# Interface mutations in a nanobody modelled against a Brevundimonas nucleotidyltransferase domain

The starting design was a nanobody that sat on its target, a polymerase beta nucleotidyltransferase domain-containing protein from Brevundimonas, mainly through CDR3 and one framework face.

Target: MRRAIALTRLRHLEPTLRGQGVDHLYLFGSVARDEARATSDVDVAFDVRPGASFDAFDQGRICLDLAEALGVSAVDFVERRTFSPRFAREVEPELLRVF

Starting design: QVQLVESGGGSVQAGGSLRLSCAASGNTSTIKSMGWFRQAPGKEREGVAALDVDSGITYYADSVKGRFTVSLDNAKNTVYLQMNSLKPEDTALYYCAAVAARPFEGRPELIPTYYWGQGTQVTVSA

Predicted structure:
Amino acid sequence: MRRAIALTRLRHLEPTLRGQGVDHLYLFGSVARDEARATSDVDVAFDVRPGASFDAFDQGRICLDLAEALGVSAVDFVERRTFSPRFAREVEPELLRVF
Amino acid sequence: QVQLVESGGGSVQAGGSLRLSCAASGNTSTIKSMGWFRQAPGKEREGVAALDVDSGITYYADSVKGRFTVSLDNAKNTVYLQMNSLKPEDTALYYCAAVAARPFEGRPELIPTYYWGQGTQVTVSA
């Protein structure tokens, strides 16, 4: 999937995702670098709004919404605060802010 | 990679029962949890039931507690949803989902990857 297409589709979800407690959304990996192949995963990171209730059912529901918008059957969907210090140092500079 | 295939959907009258199956294939040893979501026409998707593979702990939406049971057959890599005392409000497209812990681009850190199937229709008539 081309980076510009992924950004456009994900940005359309901003009001819905904010209403579900998502504060920020980011692309990373090969889609964010515009290097994705047809078989590439879509890598998405997110921040939860402070104080929001956000459980595993919320996370799964959002992943289904993302996959439908992107037209894919698998999504990497990871909360940014769970990054290890090493992972954060390597990945955060490459994050592409969706909103 | 993980692939999920649902089966067991169909039509029943209110008060009836159905058992959904979801077979997982591929790198199934990476799966940490499996579960079921549903979406009725014109409504938002909602979680129904989930199971943690390692602990066996199960979770249910309030609307299905006492009527639905999620279970796992580890030998077949298959999660089931037994649906009893079905109501017309249970009519929906039911999706199987799995969460796997997988490395990102050869790094040692594991991140969650979400997989789901195409869905199986359940229709409950009055």

Numbering is sequential along each chain and follows no antibody scheme. Binder F37, R45, A50 and W116 covered the helical stretch from target F57 to E68. In CDR3, F104 and I111 packed against target F87, while E105, R107 and E109 formed salt bridges with target R33, E90 and R86, respectively. All structures and effects described here were computed, and binding was never measured.

## Design 1: R107E and I111F

The predicted effect of R107E with I111F was strongly negative. Reversing the charge at 107 removed the salt bridge to target E90 and the packing against F87. F111 reached target F28 and V78, but binder P112 and Y114 lost their backbone hydrogen bonds to the target.

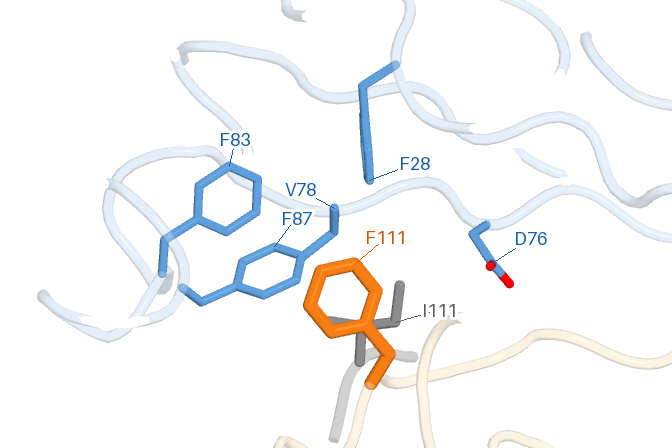
I111F (old side chain gray, new orange) is shown with target F28, V78 and F87 (blue). Each close-up shows one of several predicted models, with close polar atoms joined by dashes; the description keeps to bonds found in a majority of the models.

## Design 2: A50V and I111H

With A50V and I111H, the modelled interaction got weaker. V50 still touched target F57, while H111 exchanged target D76 for V78 and F83. A polar imidazole may suit these hydrophobic neighbours poorly, although the valine could also have contributed.

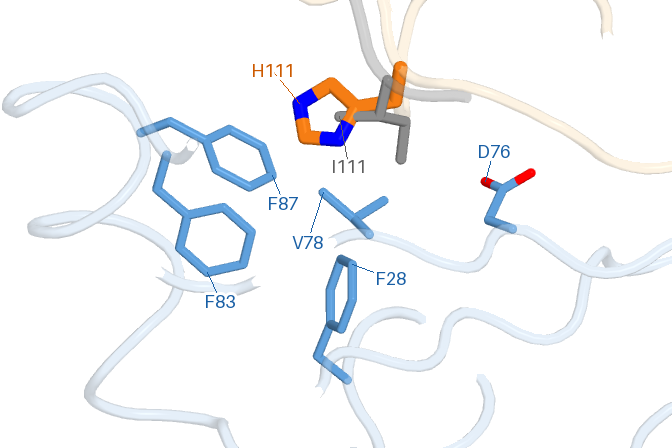
I111H is shown with target V78, F83 and F87.

## Design 3: P112L and Y115P

Predicted affinity was much lower after P112L and Y115P. L112 only grazed target V78, P115 left target A74, and the backbone hydrogen bonds to target F77 and V75 disappeared. Moving a rigid proline along the loop plausibly disturbed this backbone pairing.

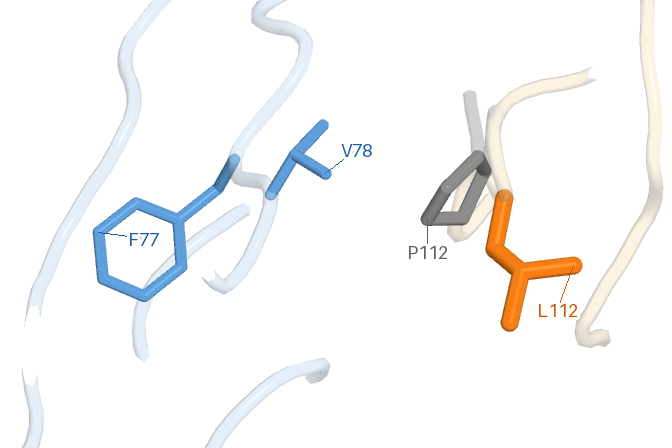
P112L appears beside target F77 and V78.

## Design 4: P108Q and P112M

P108Q with P112M left predicted affinity essentially unchanged. Contacts with target R86 and V78 faded and the backbone bond to F77 was lost. New hydrogen bonds from binder Y114 to the backbone of target A56 and G60 may have compensated.

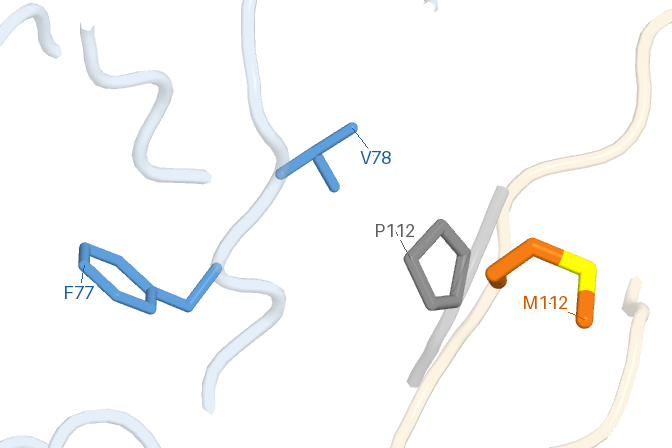
P112M appears beside target F77 and V78.

## Design 5: R102K and I111F

Together, R102K and I111F had a positive predicted effect. R102 had lacked a steady partner, whereas K102 formed salt bridges with target D41 and D76. The larger F111 added target V78 to its packing against D76 and F87. Since design 1 also contained I111F, its loss probably owed more to R107E. Both new mutations entered the parent sequence.

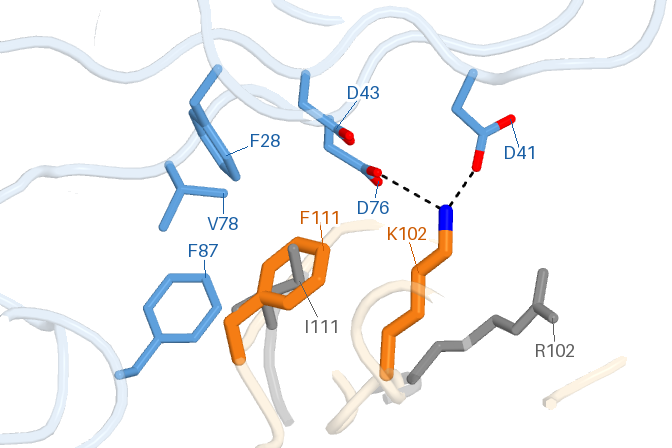
R102K and I111F are shown with target D41, D76, V78 and F87.

## Design 6: F104Y and Y114F

The modelled interaction got stronger with F104Y and Y114F. Y104 kept the ring's packing and added hydrogen bonds to target E94 and the G29 backbone. F114 gave up a bond to the target A56 backbone but stayed against Q59 and G60. A hydroxyl thus seemed more useful at 104 than at 114, and both mutations were carried forward.

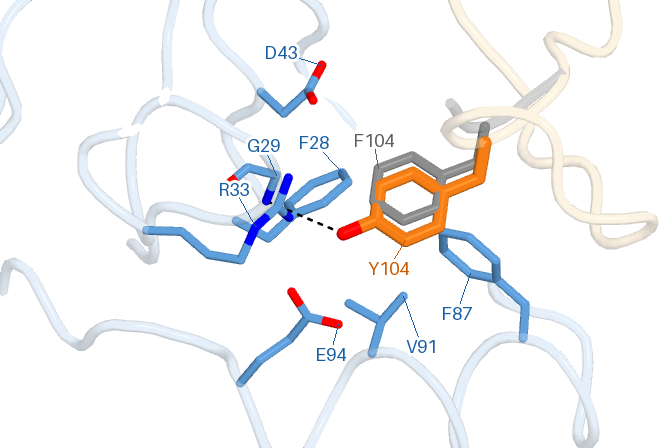
F104Y is drawn among target F28, G29, F87 and E94.

## Design 7: E105D and P112Y

E105D with P112Y was expected to help. The shorter D105 lost a hydrogen bond to the target S30 backbone but kept the R33 salt bridge and no longer lay near D43, possibly easing repulsion. Binder Y104 gained a hydrogen bond to target R33, while Y112 made little contact. This design became the parent sequence.

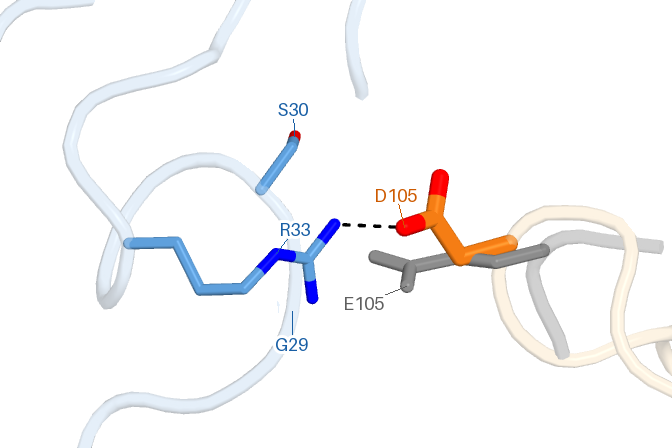
E105D is shown with target G29, S30 and R33.

## Design 8: Y104R and T113S

Y104R and T113S made the modelled interaction much weaker. R104 formed salt bridges with target D43 and E94, but lost packing against F28, G29 and V91 and approached the positive R33. S113 preserved the hydrogen bond to target D76, so loss of the aromatic ring was the likelier cause.

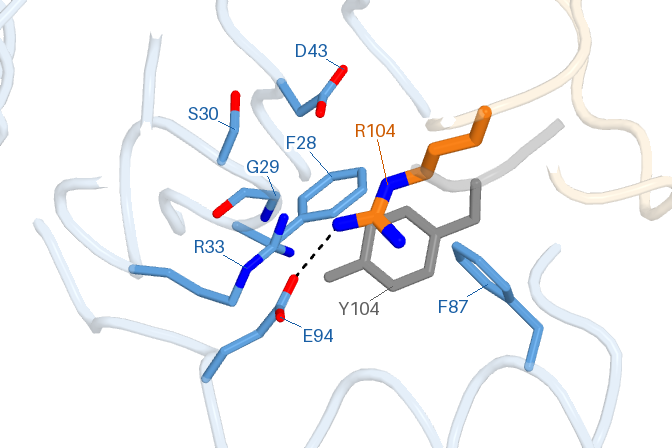
Y104R is drawn among target F28, R33, D43 and E94.

## Design 9: K102R and E109R

For K102R with E109R, predicted affinity was lower. R102 retained both aspartate partners, and R109 switched its salt bridge from target R86 to E90. Binder Y104 and R107 stopped packing against that glutamate, suggesting competition for a residue already engaged.

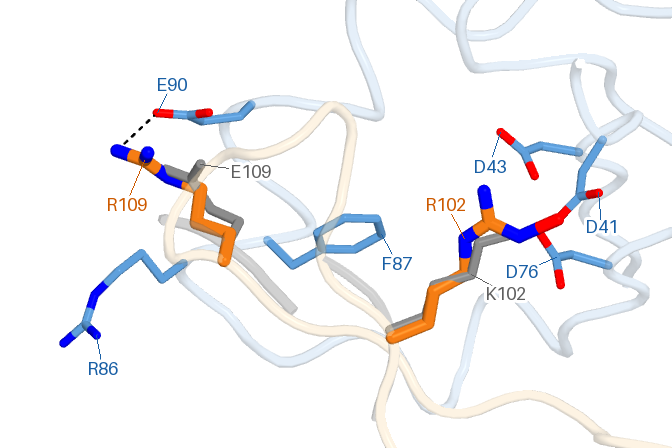
K102R and E109R are shown with target D41, D76, R86 and E90.

## Design 10: Y112V and F114S

The combination of Y112V and F114S was expected to hurt severely. The binder could not be placed reliably, so its new contacts were unknown. In the parent sequence, F114 had rested on target Q59 and G60, a surface that serine was probably too small to cover.

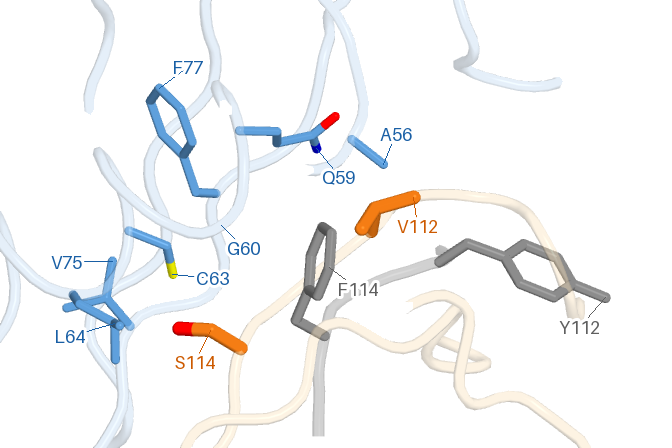
Y112V and F114S appear with target Q59, G60, C63 and F77.

## Design 11: K102L and R107S

Predicted affinity fell sharply with K102L and R107S. No dependable binding arrangement emerged. The mutations removed two positive charges that had paired with target D41, D76, E90 and E94, which likely deprived CDR3 of its hold on both acidic patches.

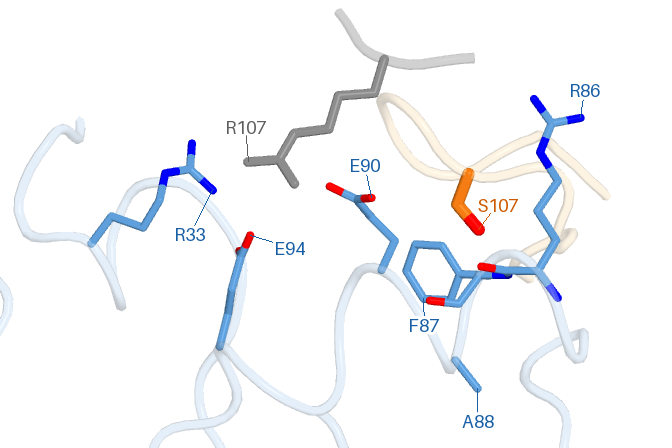
R107S is shown near target E90 and E94, with the variant laid onto the earlier design's pose.

## Design 12: D105Q and L110I

D105Q and L110I had a large negative predicted effect. Neutral Q105 lost the salt bridge to target R33, and binder Y104 lost its contacts with target G29. I110 gave up only marginal contacts, but its branching near the backbone may have altered the loop, so either mutation could have been responsible.

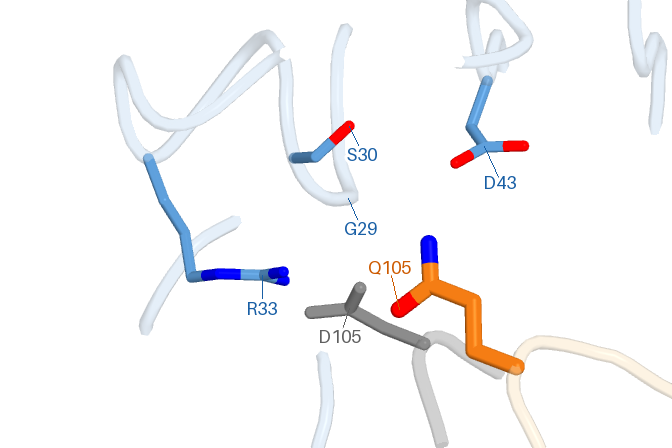
D105Q is drawn with target G29, S30, R33 and D43.

## Design 13: D105E and F114W

After D105E and F114W, the modelled interaction was about as strong as before. The broader W114 added packing against target A56 and C63. E105 regained the target S30 backbone bond but again approached D43, and binder Y104 lost its bond to target R33. These changes may have cancelled, and neither mutation was kept.

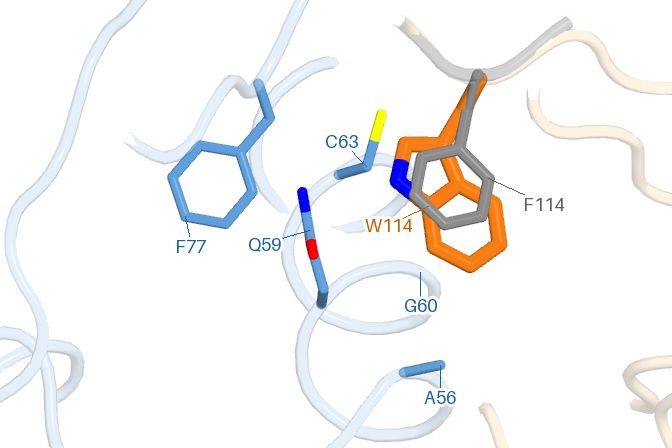
F114W appears with target A56, Q59, G60 and C63.

## Design 14: K102R and R107H

K102R with R107H gave much lower predicted affinity. R102 kept its salt bridges, but H107 offered a hydrogen bond to target E90 in place of salt bridges to E90 and E94. Histidine, shorter and mostly uncharged, probably matched this acidic patch poorly. Binder Y104 also lost contacts.

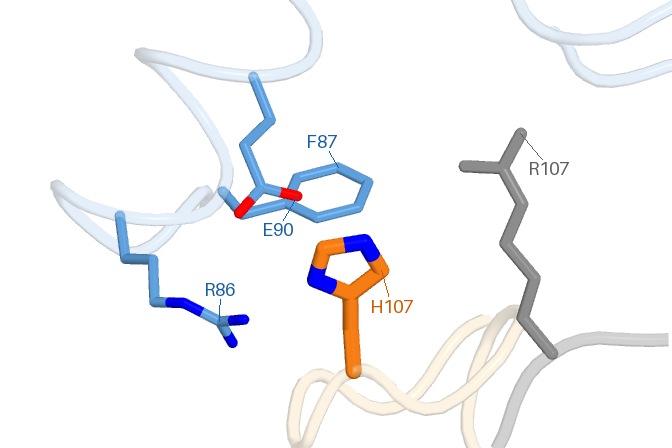
R107H is shown with target R86, F87 and E90, with the old binder laid onto the new pose.

## Design 15: P108S and F114R

The predicted effect of P108S and F114R was roughly neutral. S108 gained a hydrogen bond to target R86, perhaps offsetting the reduced packing of R114, which kept target G60 but lost Q59. A ring at 114 was therefore dispensable in this pairing. The parent sequence was retained.

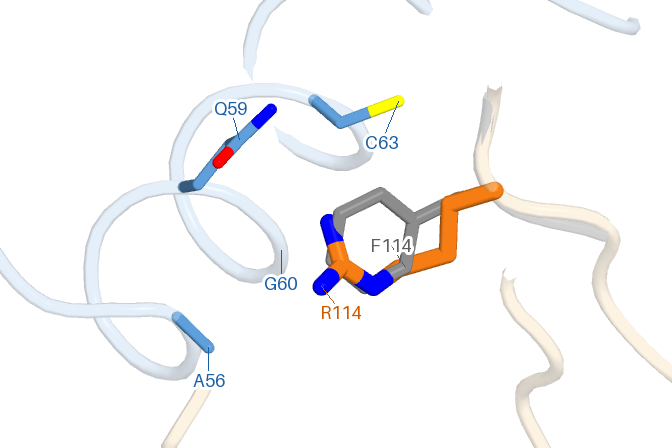
F114R appears with target A56, Q59, G60 and C63.

## Design 16: K102R and L110I

With K102R and L110I, the modelled interaction became far weaker. The binder shifted, R102 paired with target D43 instead of D41 while keeping D76, and binder Y104 lost contacts with target R33, E90 and V91. I110 had no steady partner, so any contribution from it was presumably indirect, through loop shape.

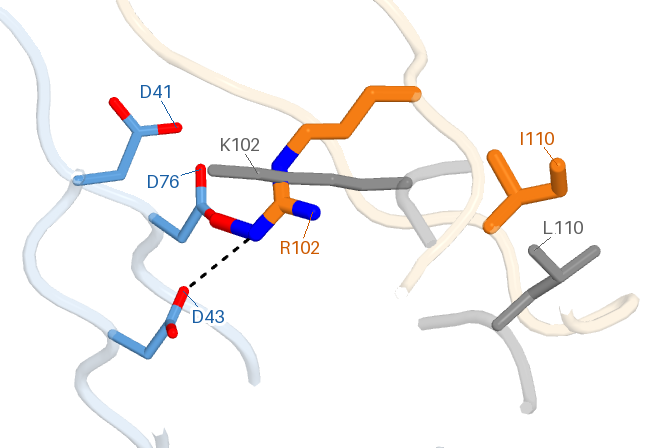
K102R and L110I are shown with target D41, D43 and D76.

## The final design and what the predictions favor

Design 7 was the best overall, carrying R102K, F104Y, E105D, I111F, P112Y and Y114F. Its interface was modelled with confidence, and its predicted affinity was far higher than that of the start.

Final design: QVQLVESGGGSVQAGGSLRLSCAASGNTSTIKSMGWFRQAPGKEREGVAALDVDSGITYYADSVKGRFTVSLDNAKNTVYLQMNSLKPEDTALYYCAAVAAKPYDGRPELFYTFYWGQGTQVTVSA

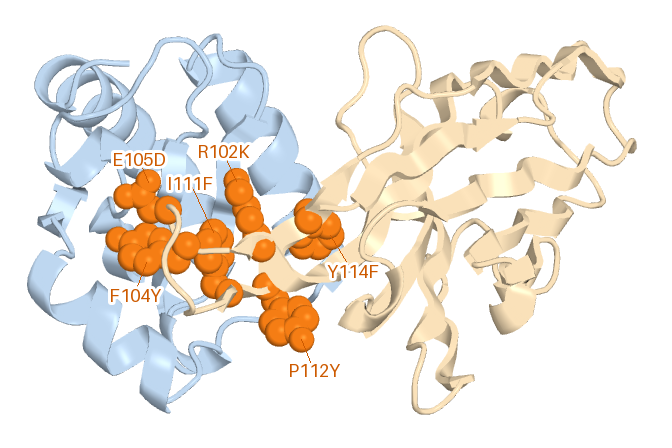
The final complex is shown with the target pale blue, the binder pale orange and side chains that differ from the start as orange spheres.

Because mutations came in pairs, preferences at single positions remain inferences. The predictions favor a CDR3 whose charges complement the target's: lysine at 102 for target D41 and D76, arginine at 107 for target E90 and E94, an acid (perhaps best aspartate) at 105 for target R33, and glutamate at 109 for target R86.

They also favor aromatic rings against target F28 and F87, with a hydrogen-bonding tyrosine at binder position 104 and phenylalanine at 111. Over the target helix around G60, they favor a large side chain at 114, alongside the binder's unvaried F37, R45 and W116.

They argue against neutralizing or reversing the paired charges and against replacing the ring at 104 with arginine. Arginine at 102, isoleucine at 110, histidine at 111, serine at 114 and proline at 115 also warrant caution, since each was introduced only in designs predicted to bind more weakly.